Client: The target is the SIS domain of bifunctional phosphoglucose/phosphomannose isomerase from Aquifex aeolicus.

Target sequence: IAKDLTPYKGIVFCGMGGSGIIGSFASKWLEHRSFNKPTFVVKDYTLPPFVDRDYLVFCISYSGNTEETLSNFEEAIGRGIKPLCITSNGKLMERAKEEGCEIYEVPKGFQPRYSLGFMLSKVLNLLGVDKDEL

Starting nanobody, numbered sequentially along the chain: QVQLVETGGGLVQPGGSLRLSCTASGFTIGDYNMNWVRQAPGKGLEWLSLISGSGGDISYADSVKGRFTISRDNAKNTLYLQMNSLQPDDTAVYFCARTSSDSTTRRVFYKAHWGQGTQVTVSS

Predicted structure:
């Protein structure tokens, strides 16, 4: 079910490697559809300083153990933000459960390209940008 | 370590002017696209202006075109924003940002590096 984006000032995608590609793709897709709020693709240990509770934050890590993404998660929590977490396992899943964050579990055991496709599809569905509208 | 520090904010009356500075360390500003953005109270981040690494491309958001001027001093590794004819709706925290030369949009910030911001308040 798609998230209502109306209350958010912008969208932040946190993820490295393949998971970072998901944020890059989603941000370009939203721009193509004339989404008029800013989007941020974070591939670093720190969140932008202005990100607060009014931003929709994704933390994306297939393994759940990506150091940069975990750093972004903990920083978000410390700012009172509960990120949407897309992961199959690891510390990210554990911490997200502890903090009461939404978790979108990725099935284990898929080849990497299928896992990437699953995660991308989930992000797009949450943003209301699914294939049924195309 | 990449660091950006904004200065020059403050309280100004409507119609007034301010010049913001953004001093960079850990990289050379002439090698990157440099941006000014702002976030007004209760609102999302608004892109304002960009100067390309080469210095040949400068662009402005419509909301500030004609009133704001972006510039840089490569010898001082410093980016500037001259703001004239300020109005109450220009009240915001102003940030400078480094983006890659690949950036093609004013709303998508890929791997940007940010300063901590400087407050500008326009009030009569």
């Amino acid at each position: 079910i798609a998230k209502d984006l109306t209350p958010y000032k912008g969208i932040v995608f946190c993820g490295m490697g393949g998971s970072g590609i998901i944020g890059s793709f989603a941000s370009k897709w939203l721009e193509h559809r004339s989404f008029n709020k800013p989007t941020f693709v974070v591939k670093d240990y720190t969140l932008p300083p202005f990100v607060d509770r009014d931003y929709l934050v994704f933390c994306i890590s297939y393994s759940g153990n990506t150091e940069e993404t975990l750093s972004n998660f903990e920083e978000a929590i410390g700012r009172g933000i509960k990120p949407l977490c897309i992961t199959s396992n690891g510390k990210l899943m554990e911490r997200a459960k502890e903090e009461g964050c939404e978790i979108y579990e990725v099935p284990k055991g898929f080849q990497p390209r299928y896992s990437l496709g699953f995660m991308l599809s989930k992000v797009l569905n949450l943003l209301g940008v699914d294939k049924d509208e195309l | 370590q990449v660091q950006l520090v904004e200065t020059g904010g403050g309280l100004v009356q409507p119609g007034g002017s301010l010049r913001l500075s953004c001093t960079a360390s850990g990289f050379t500003i002439g090698d990157y696209n440099m941006n000014w953005v702002r976030q007004a109270p209760g609102k999302g981040l608004e892109w304002l202006s960009l100067i390309s690494g080469s210095g040949g491309d400068i662009s402005y958001a419509d909301s500030v075109k004609g009133r704001f001027t972006i510039s840089r001093d490569n010898a001082k590794n410093t980016l500037y924003l001259q703001m004239n004819s300020l109005q109450p709706d220009d009240t915001a925290v102003y940030f400078c940002a480094r983006t890659s030369s690949d950036s093609t949009t004013r709303r998508v910030f890929y791997k940007a590096h940010w300063g901590q911001g400087t407050q500008v308040t326009v009030s009569s």

Consultant: The structures and binding effects, however plausible, are computed rather than measured.

Client: The first mutant changes the binder's T to G at position 105, V to A at 108 and K to Q at 111, all in CDR3. Is predicted affinity enhanced?

Consultant: T105 hydrogen-bonds to target E31, V108 rests against target S27 and E31, and K111 meets target V41 and K43. No, predicted affinity is greatly diminished. No reliable bound structure emerges, and the blame cannot be divided among the edits.

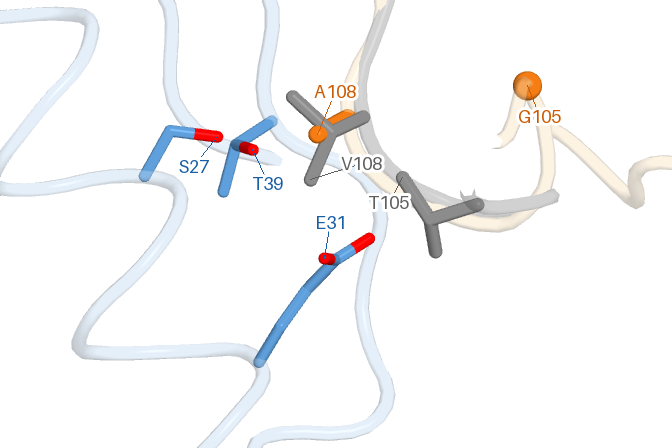
V to A at position 108 and T to G at 105, with old side chains gray, new ones orange, and target S27, E31 and T39 blue. Each close-up shows one of several predicted models, with close polar atoms joined by dashes; the description keeps to bonds found in a majority of the models.

Client: What's the outcome of T to E at position 104?

Consultant: T104 has no lasting target contact. The prediction is a large reduction in binding, with no trustworthy placement. Lost contacts don't explain it, though repulsion from target E31 might.

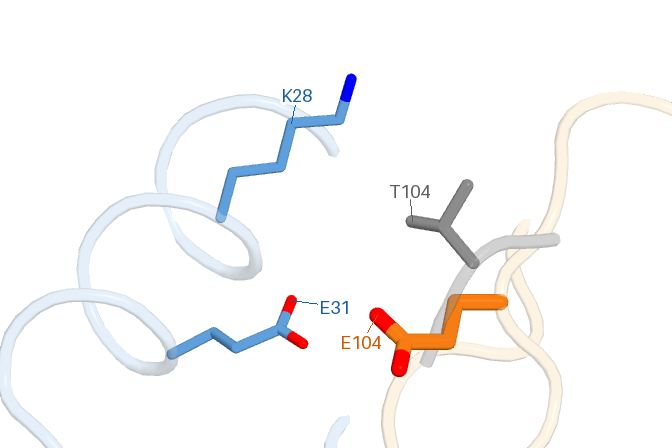
T to E at position 104, with target K28 and E31.

Client: After T to K at position 105, F to L at 109 and H to N at 113, is the nanobody predicted to bind more or less avidly?

Consultant: T105 bonds to target E31, and H113 grazes target D44. F109 lies against target F40 and pairs its backbone with target T39 and V41. Far less avidly, the predictions suggest. The complex is too uncertain to show which edit matters.

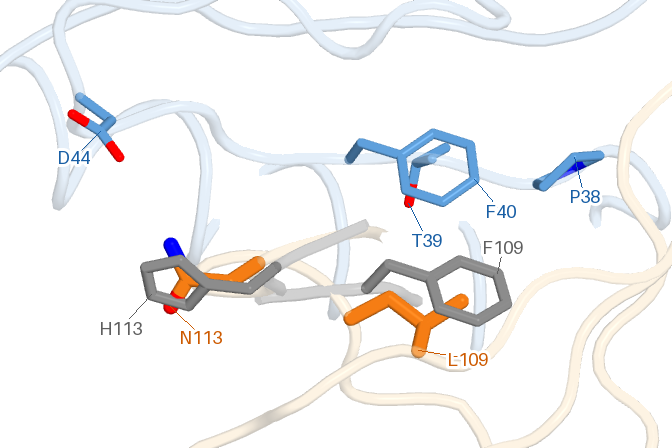
F to L at position 109 and H to N at 113, with target P38, T39, F40 and D44.

Client: Would you expect V to Q at position 108 to loosen the hold?

Consultant: V108 sits against S27 and E31 on a target helix. Yes, the modelled hold loosens. Glutamine hydrogen-bonds to both residues, but binder T105 loses its bond to E31. This spot probably prefers a nonpolar side chain, since burying an amide costs it its bonds to water.

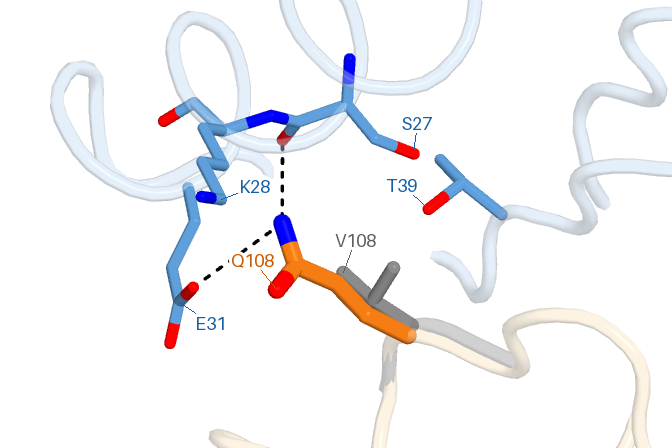
V to Q at position 108, with target S27, K28, E31 and T39.

Client: Does R to F at position 107 favour modelled binding or disfavour it?

Consultant: R107 touches target N36 and bonds to the backbones of target F35 and T39. The edit favours predicted binding, and this mutant becomes the parent sequence. Phenylalanine gives up the F35 bond but keeps the other contacts, while binder F109 gains target P38. A ring may settle against this loop more cheaply than a flexible, charged arginine.

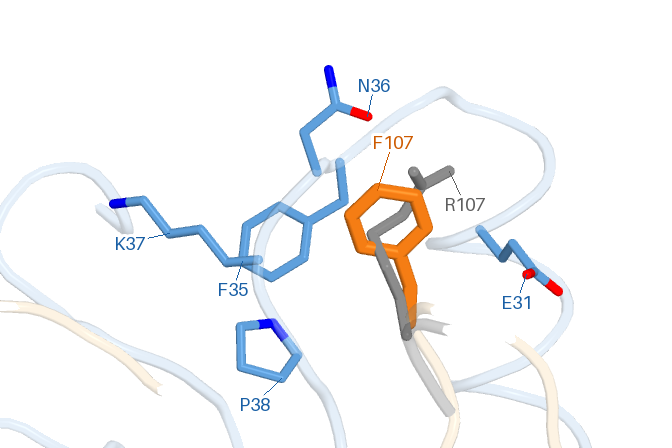
R to F at position 107, with target F35, N36, K37 and P38.

Client: Is predicted affinity enhanced by S to W at position 103, V to S at 108 and K to S at 111?

Consultant: S103 grazes target K28, V108 meets target S27 and E31, and K111 meets target V41 and K43. No, computed affinity is diminished. W103 reaches target S24 and S111 keeps lysine's contacts, but S108 hardly reaches the helix and binder T105 loses its E31 bond. Poorer helix contact may outweigh the gains.

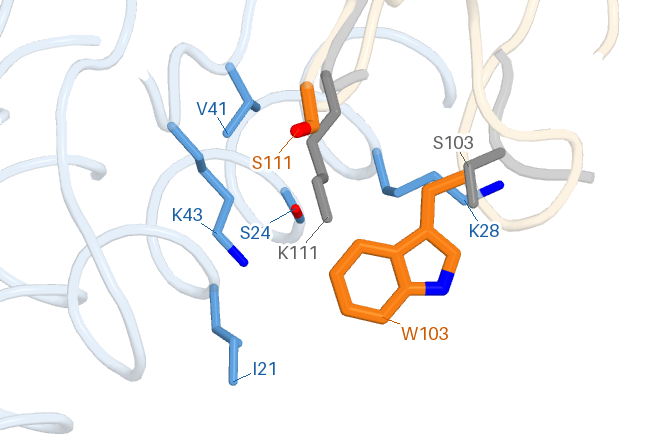
K to S at position 111 and S to W at 103, with target S24, K28, V41 and K43.

Client: What comes of T to S at position 105, F to N at 107 and K to Y at 111?

Consultant: T105 engages target E31, F107 target N36 and T39, and K111 target V41 and K43. A large reduction in predicted binding. The binder finds no dependable position, leaving the cause open.

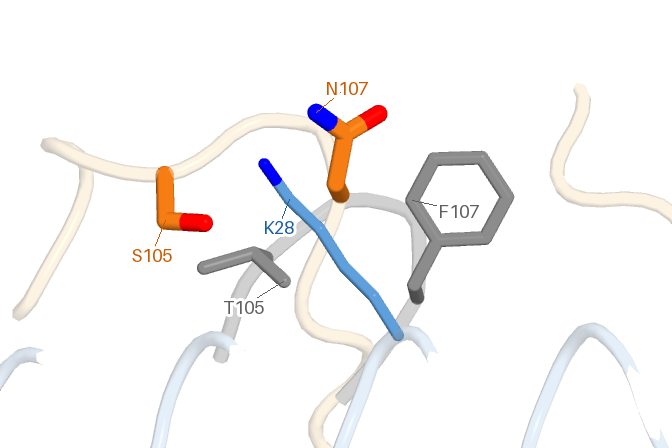
F to N at position 107 and T to S at 105, with target K28 and the old binder overlaid on the new pose.

Client: After S to D at position 103, is modelled binding more or less avid?

Consultant: S103 only brushes target K28. Much less avid, by prediction, with no credible bound arrangement. So faint a contact doesn't explain that. Given the glutamate result at 104, this stretch of the binder may tolerate negative charge poorly.

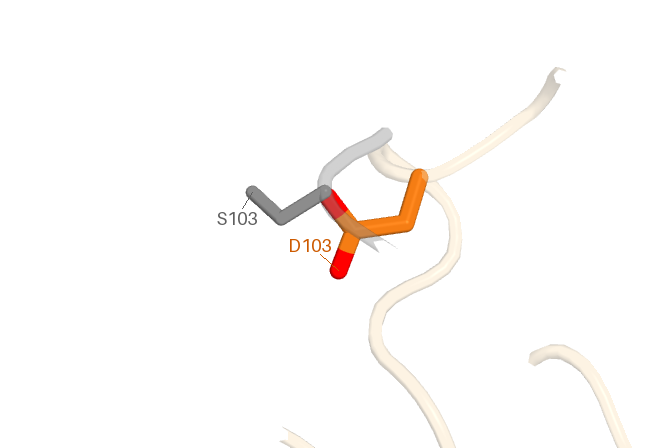
S to D at position 103, with the old binder overlaid on the new pose.

Client: Would you expect I to V at position 29, R to P at 106 and K to Y at 111 to loosen the hold?

Consultant: I29, in CDR1, and R106 have no stable target contact, while K111 meets target V41 and K43. Yes, the predicted hold loosens greatly. Y111 adds hydrogen bonds to target S24 and K43, but binder F107 leaves target N36 and binder V108 leaves the helix. Proline's rigidity or tyrosine's bulk may displace the loop.

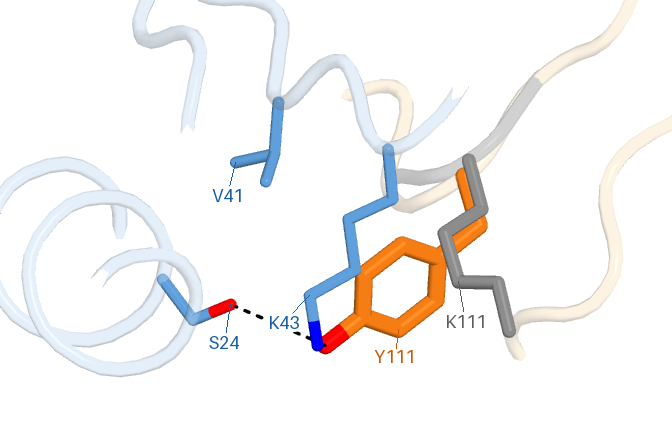
K to Y at position 111, with target S24, V41 and K43.

Client: Do S to P at position 101, T to S at 105 and V to I at 108 favour predicted binding or disfavour it?

Consultant: S101 has no regular target partner, T105 bonds to target E31, and V108 meets target S27 and E31. They favour modelled binding, and all enter the parent sequence. S105 keeps the bond, and I108 additionally reaches target K28. Isoleucine may fill the space better, and P101, still without contacts, may stiffen the loop, but neither effect is isolated.

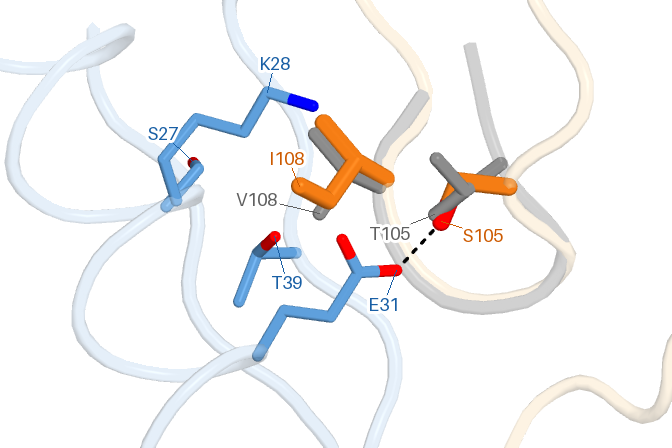
V to I at position 108 and T to S at 105, with target S27, K28 and E31.

Client: Is computed affinity enhanced by I to F at position 29, G to S at 55 and Y to D at 110?

Consultant: Neither I29 nor G55, in CDR2, steadily touches the target. Y110 leans on target V41 and hydrogen-bonds to target K43. No, predicted affinity is comparable, so the parent sequence stays. D110 bonds to target S24 and forms a salt bridge with target K43, which binder K111 stops touching. Gains and losses may cancel.

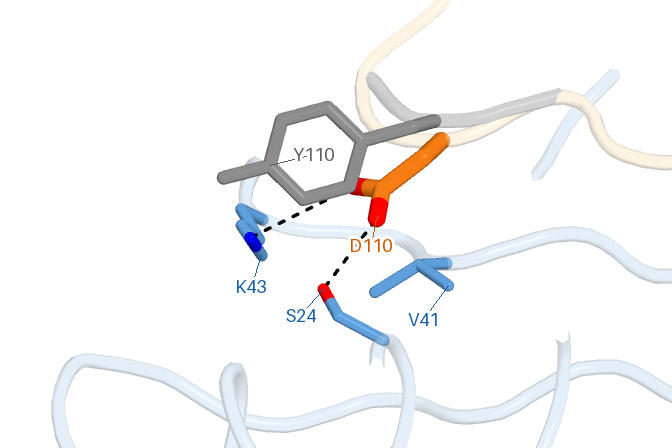
Y to D at position 110, with target S24, V41 and K43.

Client: What's the outcome of I to F at position 29, S to N at 103 and Y to D at 110?

Consultant: Of these, only Y110 has steady contacts, with target V41 and K43. A slight predicted improvement, making this the parent sequence. D110 again bonds to target S24 and K43, and this time binder K111 keeps its contact. F29 and N103 add no lasting contacts, so the source of the small gain is uncertain.

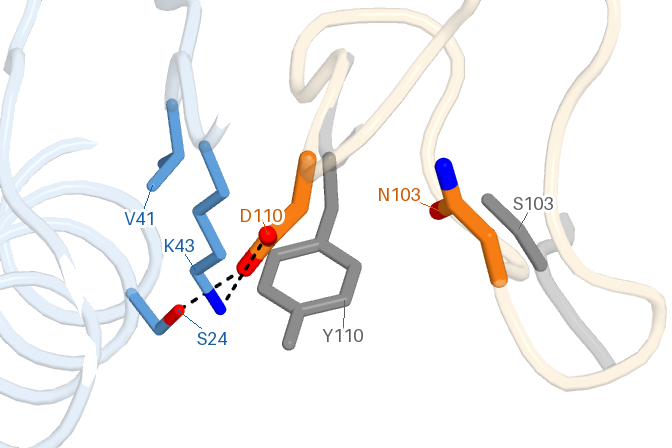
Y to D at position 110 and S to N at 103, with target S24, V41 and K43.

Client: After S to R at position 105, F to N at 107 and D to M at 110, is the nanobody expected to bind more or less avidly?

Consultant: S105 bonds to target E31, F107 meets target N36, K37 and T39, and D110 bonds to target S24 and K43. Far less avidly, as modelled. R105 loses E31, N107 and M110 shift toward the target helix, and the salt bridge disappears. Binder I108 loses target S27 and K28, suggesting a badly reseated loop despite new hydrogen bonds.

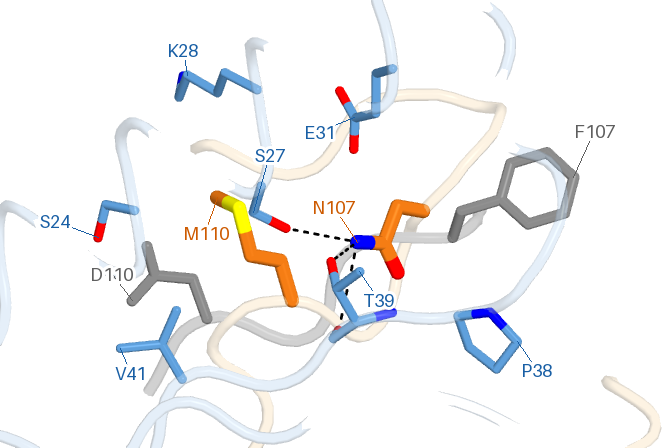
F to N at position 107 and D to M at 110, with target S27, K28, E31, T39 and V41.

Client: Would you expect F to S at position 107, I to Q at 108 and D to F at 110 to loosen the hold?

Consultant: F107 covers target N36 and K37, I108 the helix, and D110 pairs with target K43. Yes, the expected hold is far looser, and no convincing complex forms. Exchanging nonpolar and polar character at all these sites probably mismatches the surface.

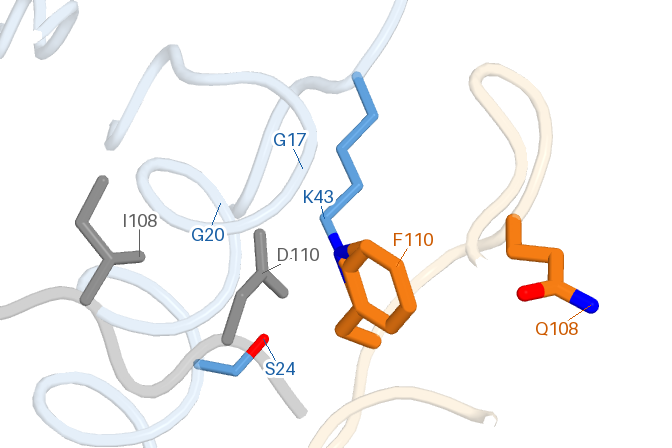
D to F at position 110 and I to Q at 108, with target S24 and K43 and the old binder overlaid on the new pose.

Client: Do F to N at position 107, I to V at 108 and D to Y at 110 favour modelled binding or disfavour it?

Consultant: The same contacts with the target's loop, helix and K43 are involved. The edits strongly disfavour predicted binding, leaving the placement unresolved. V108 and Y110 are tolerated in earlier parent sequences, so N107 is the likeliest cause, though it never appears alone.

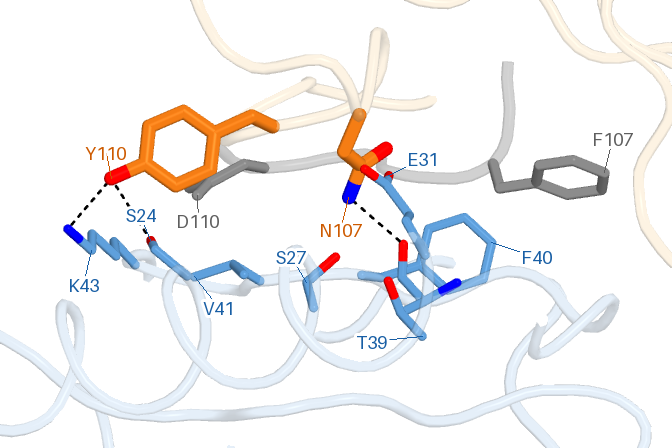
D to Y at position 110 and F to N at 107, with target S24, E31, T39, V41 and K43.

Client: Does K to G at position 111 enhance computed affinity?

Consultant: K111 pairs its backbone with target V41 and lies against target K43. Yes, predicted affinity is slightly enhanced, and the edit joins the parent sequence. Glycine keeps only the backbone pairing. The side chain seems dispensable, and removing it may ease repulsion between the lysines.

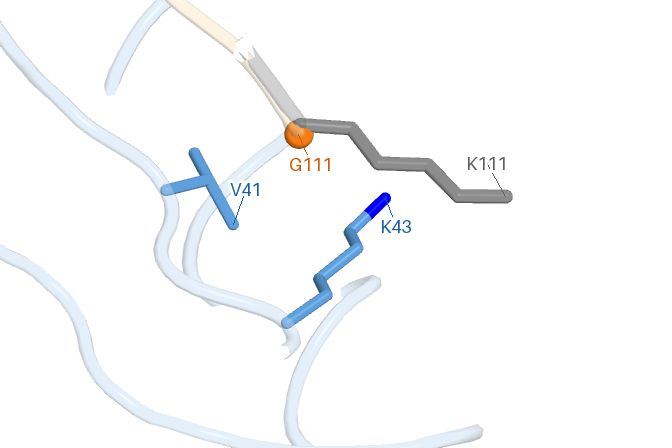
K to G at position 111, with target V41 and K43.

Client: What results from R to P at position 106, I to T at 108 and D to E at 110?

Consultant: R106 has no persistent contact, I108 covers target S27, K28 and E31, and D110 bonds to target S24 and K43. A large reduction in computed binding. E110 keeps those bonds, but T108 trades helix packing for hydrogen bonds to target E31 and T39, and binder F107 leaves target N36 and K37. F107 also slips in the earlier P106 mutant, so proline may distort the loop.

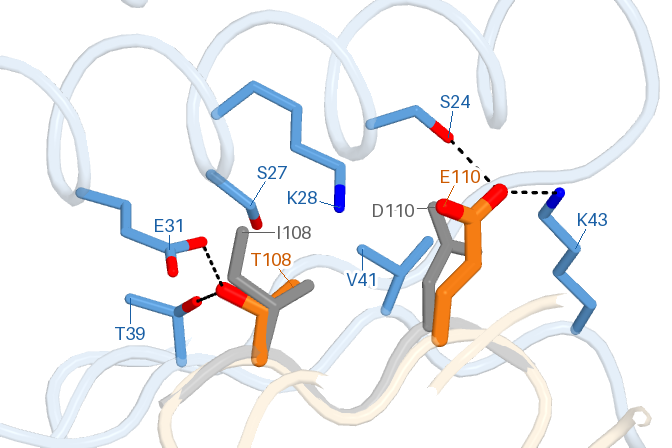
I to T at position 108 and D to E at 110, with target S24, E31, T39 and K43.

Client: After D to E at position 110 alone, is modelled binding more or less avid?

Consultant: D110 touches target V41 and bonds to target S24 and K43. Slightly less avid, the prediction suggests. Glutamate keeps all of these, perhaps at a cost for ordering its longer chain. The previous mutant's large loss therefore probably owes more to its other edits.

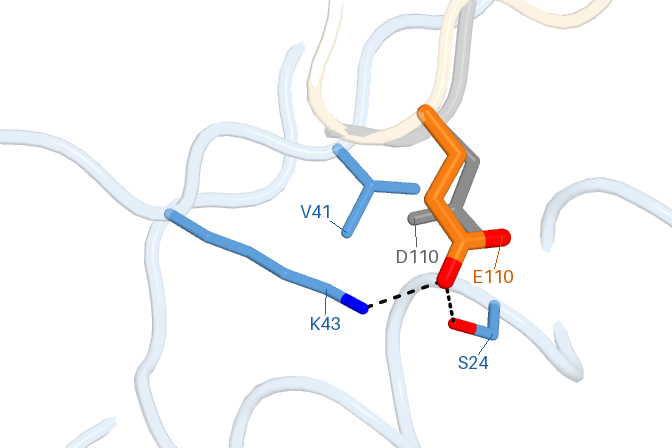
D to E at position 110, with target S24, V41 and K43.

Client: Would you expect I to N at position 108, F to V at 109 and D to Y at 110 to loosen the hold?

Consultant: I108 rests on the target helix, F109 runs along target P38 to V41, and D110 pairs with target K43. Yes, the predicted hold loosens sharply, with no reliable structure to inspect. Losing nonpolar bulk and the salt bridge together is a plausible cause.

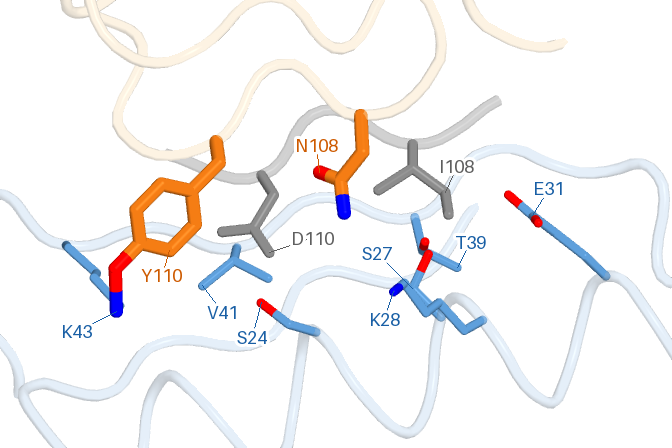
D to Y at position 110 and I to N at 108, with target S27, K28, E31, V41 and K43.

Client: Which design is best overall?

Consultant: The parent sequence with F29, P101, N103, S105, F107, I108, D110 and G111. It is predicted to bind far better than the start, with a confidently modelled interface.

Final sequence: QVQLVETGGGLVQPGGSLRLSCTASGFTFGDYNMNWVRQAPGKGLEWLSLISGSGGDISYADSVKGRFTISRDNAKNTLYLQMNSLQPDDTAVYFCARTSPDNTSRFIFDGAHWGQGTQVTVSS

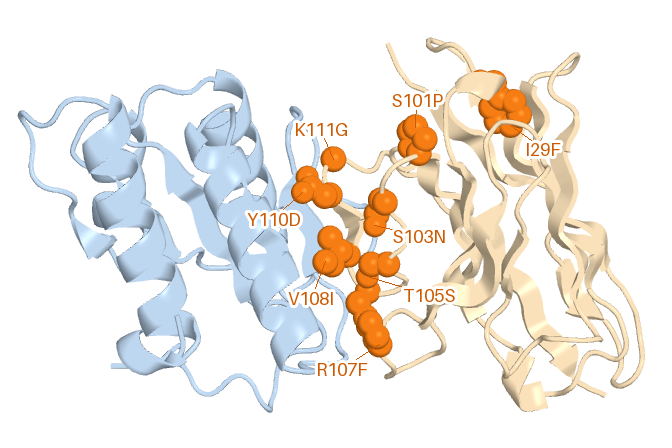
The final complex, with the target pale blue, the binder pale orange and side chains that differ from the start as orange spheres.

Client: What does this target want from a binder?

Consultant: The predictions favour a CDR3 whose backbone at 107, 109 and 111 pairs with the target strand at T39 and V41. They favour phenylalanine at 107 against target N36 and K37, a branched nonpolar residue such as isoleucine at 108 against the helix, and phenylalanine kept at 109 against target P38 and F40. Around these, a small hydroxyl residue at 105 suits target E31, aspartate at 110 suits target S24 and K43, and 111 needs no side chain.

The binder's framework also contributes, though no edit tests it: L45, F95 and W114 cover the patch formed by target F40 and P48 to F50, and binder Q39 bonds to target Y55.

The predictions disfavour acidic residues at binder positions 103 and 104, and polar ones at 108. From combined edits only, they also argue against proline at 106, small polar residues at 107, smaller residues at 109 and tyrosine at 111. Extra hydrogen bonds seldom appear to repay lost packing on this surface.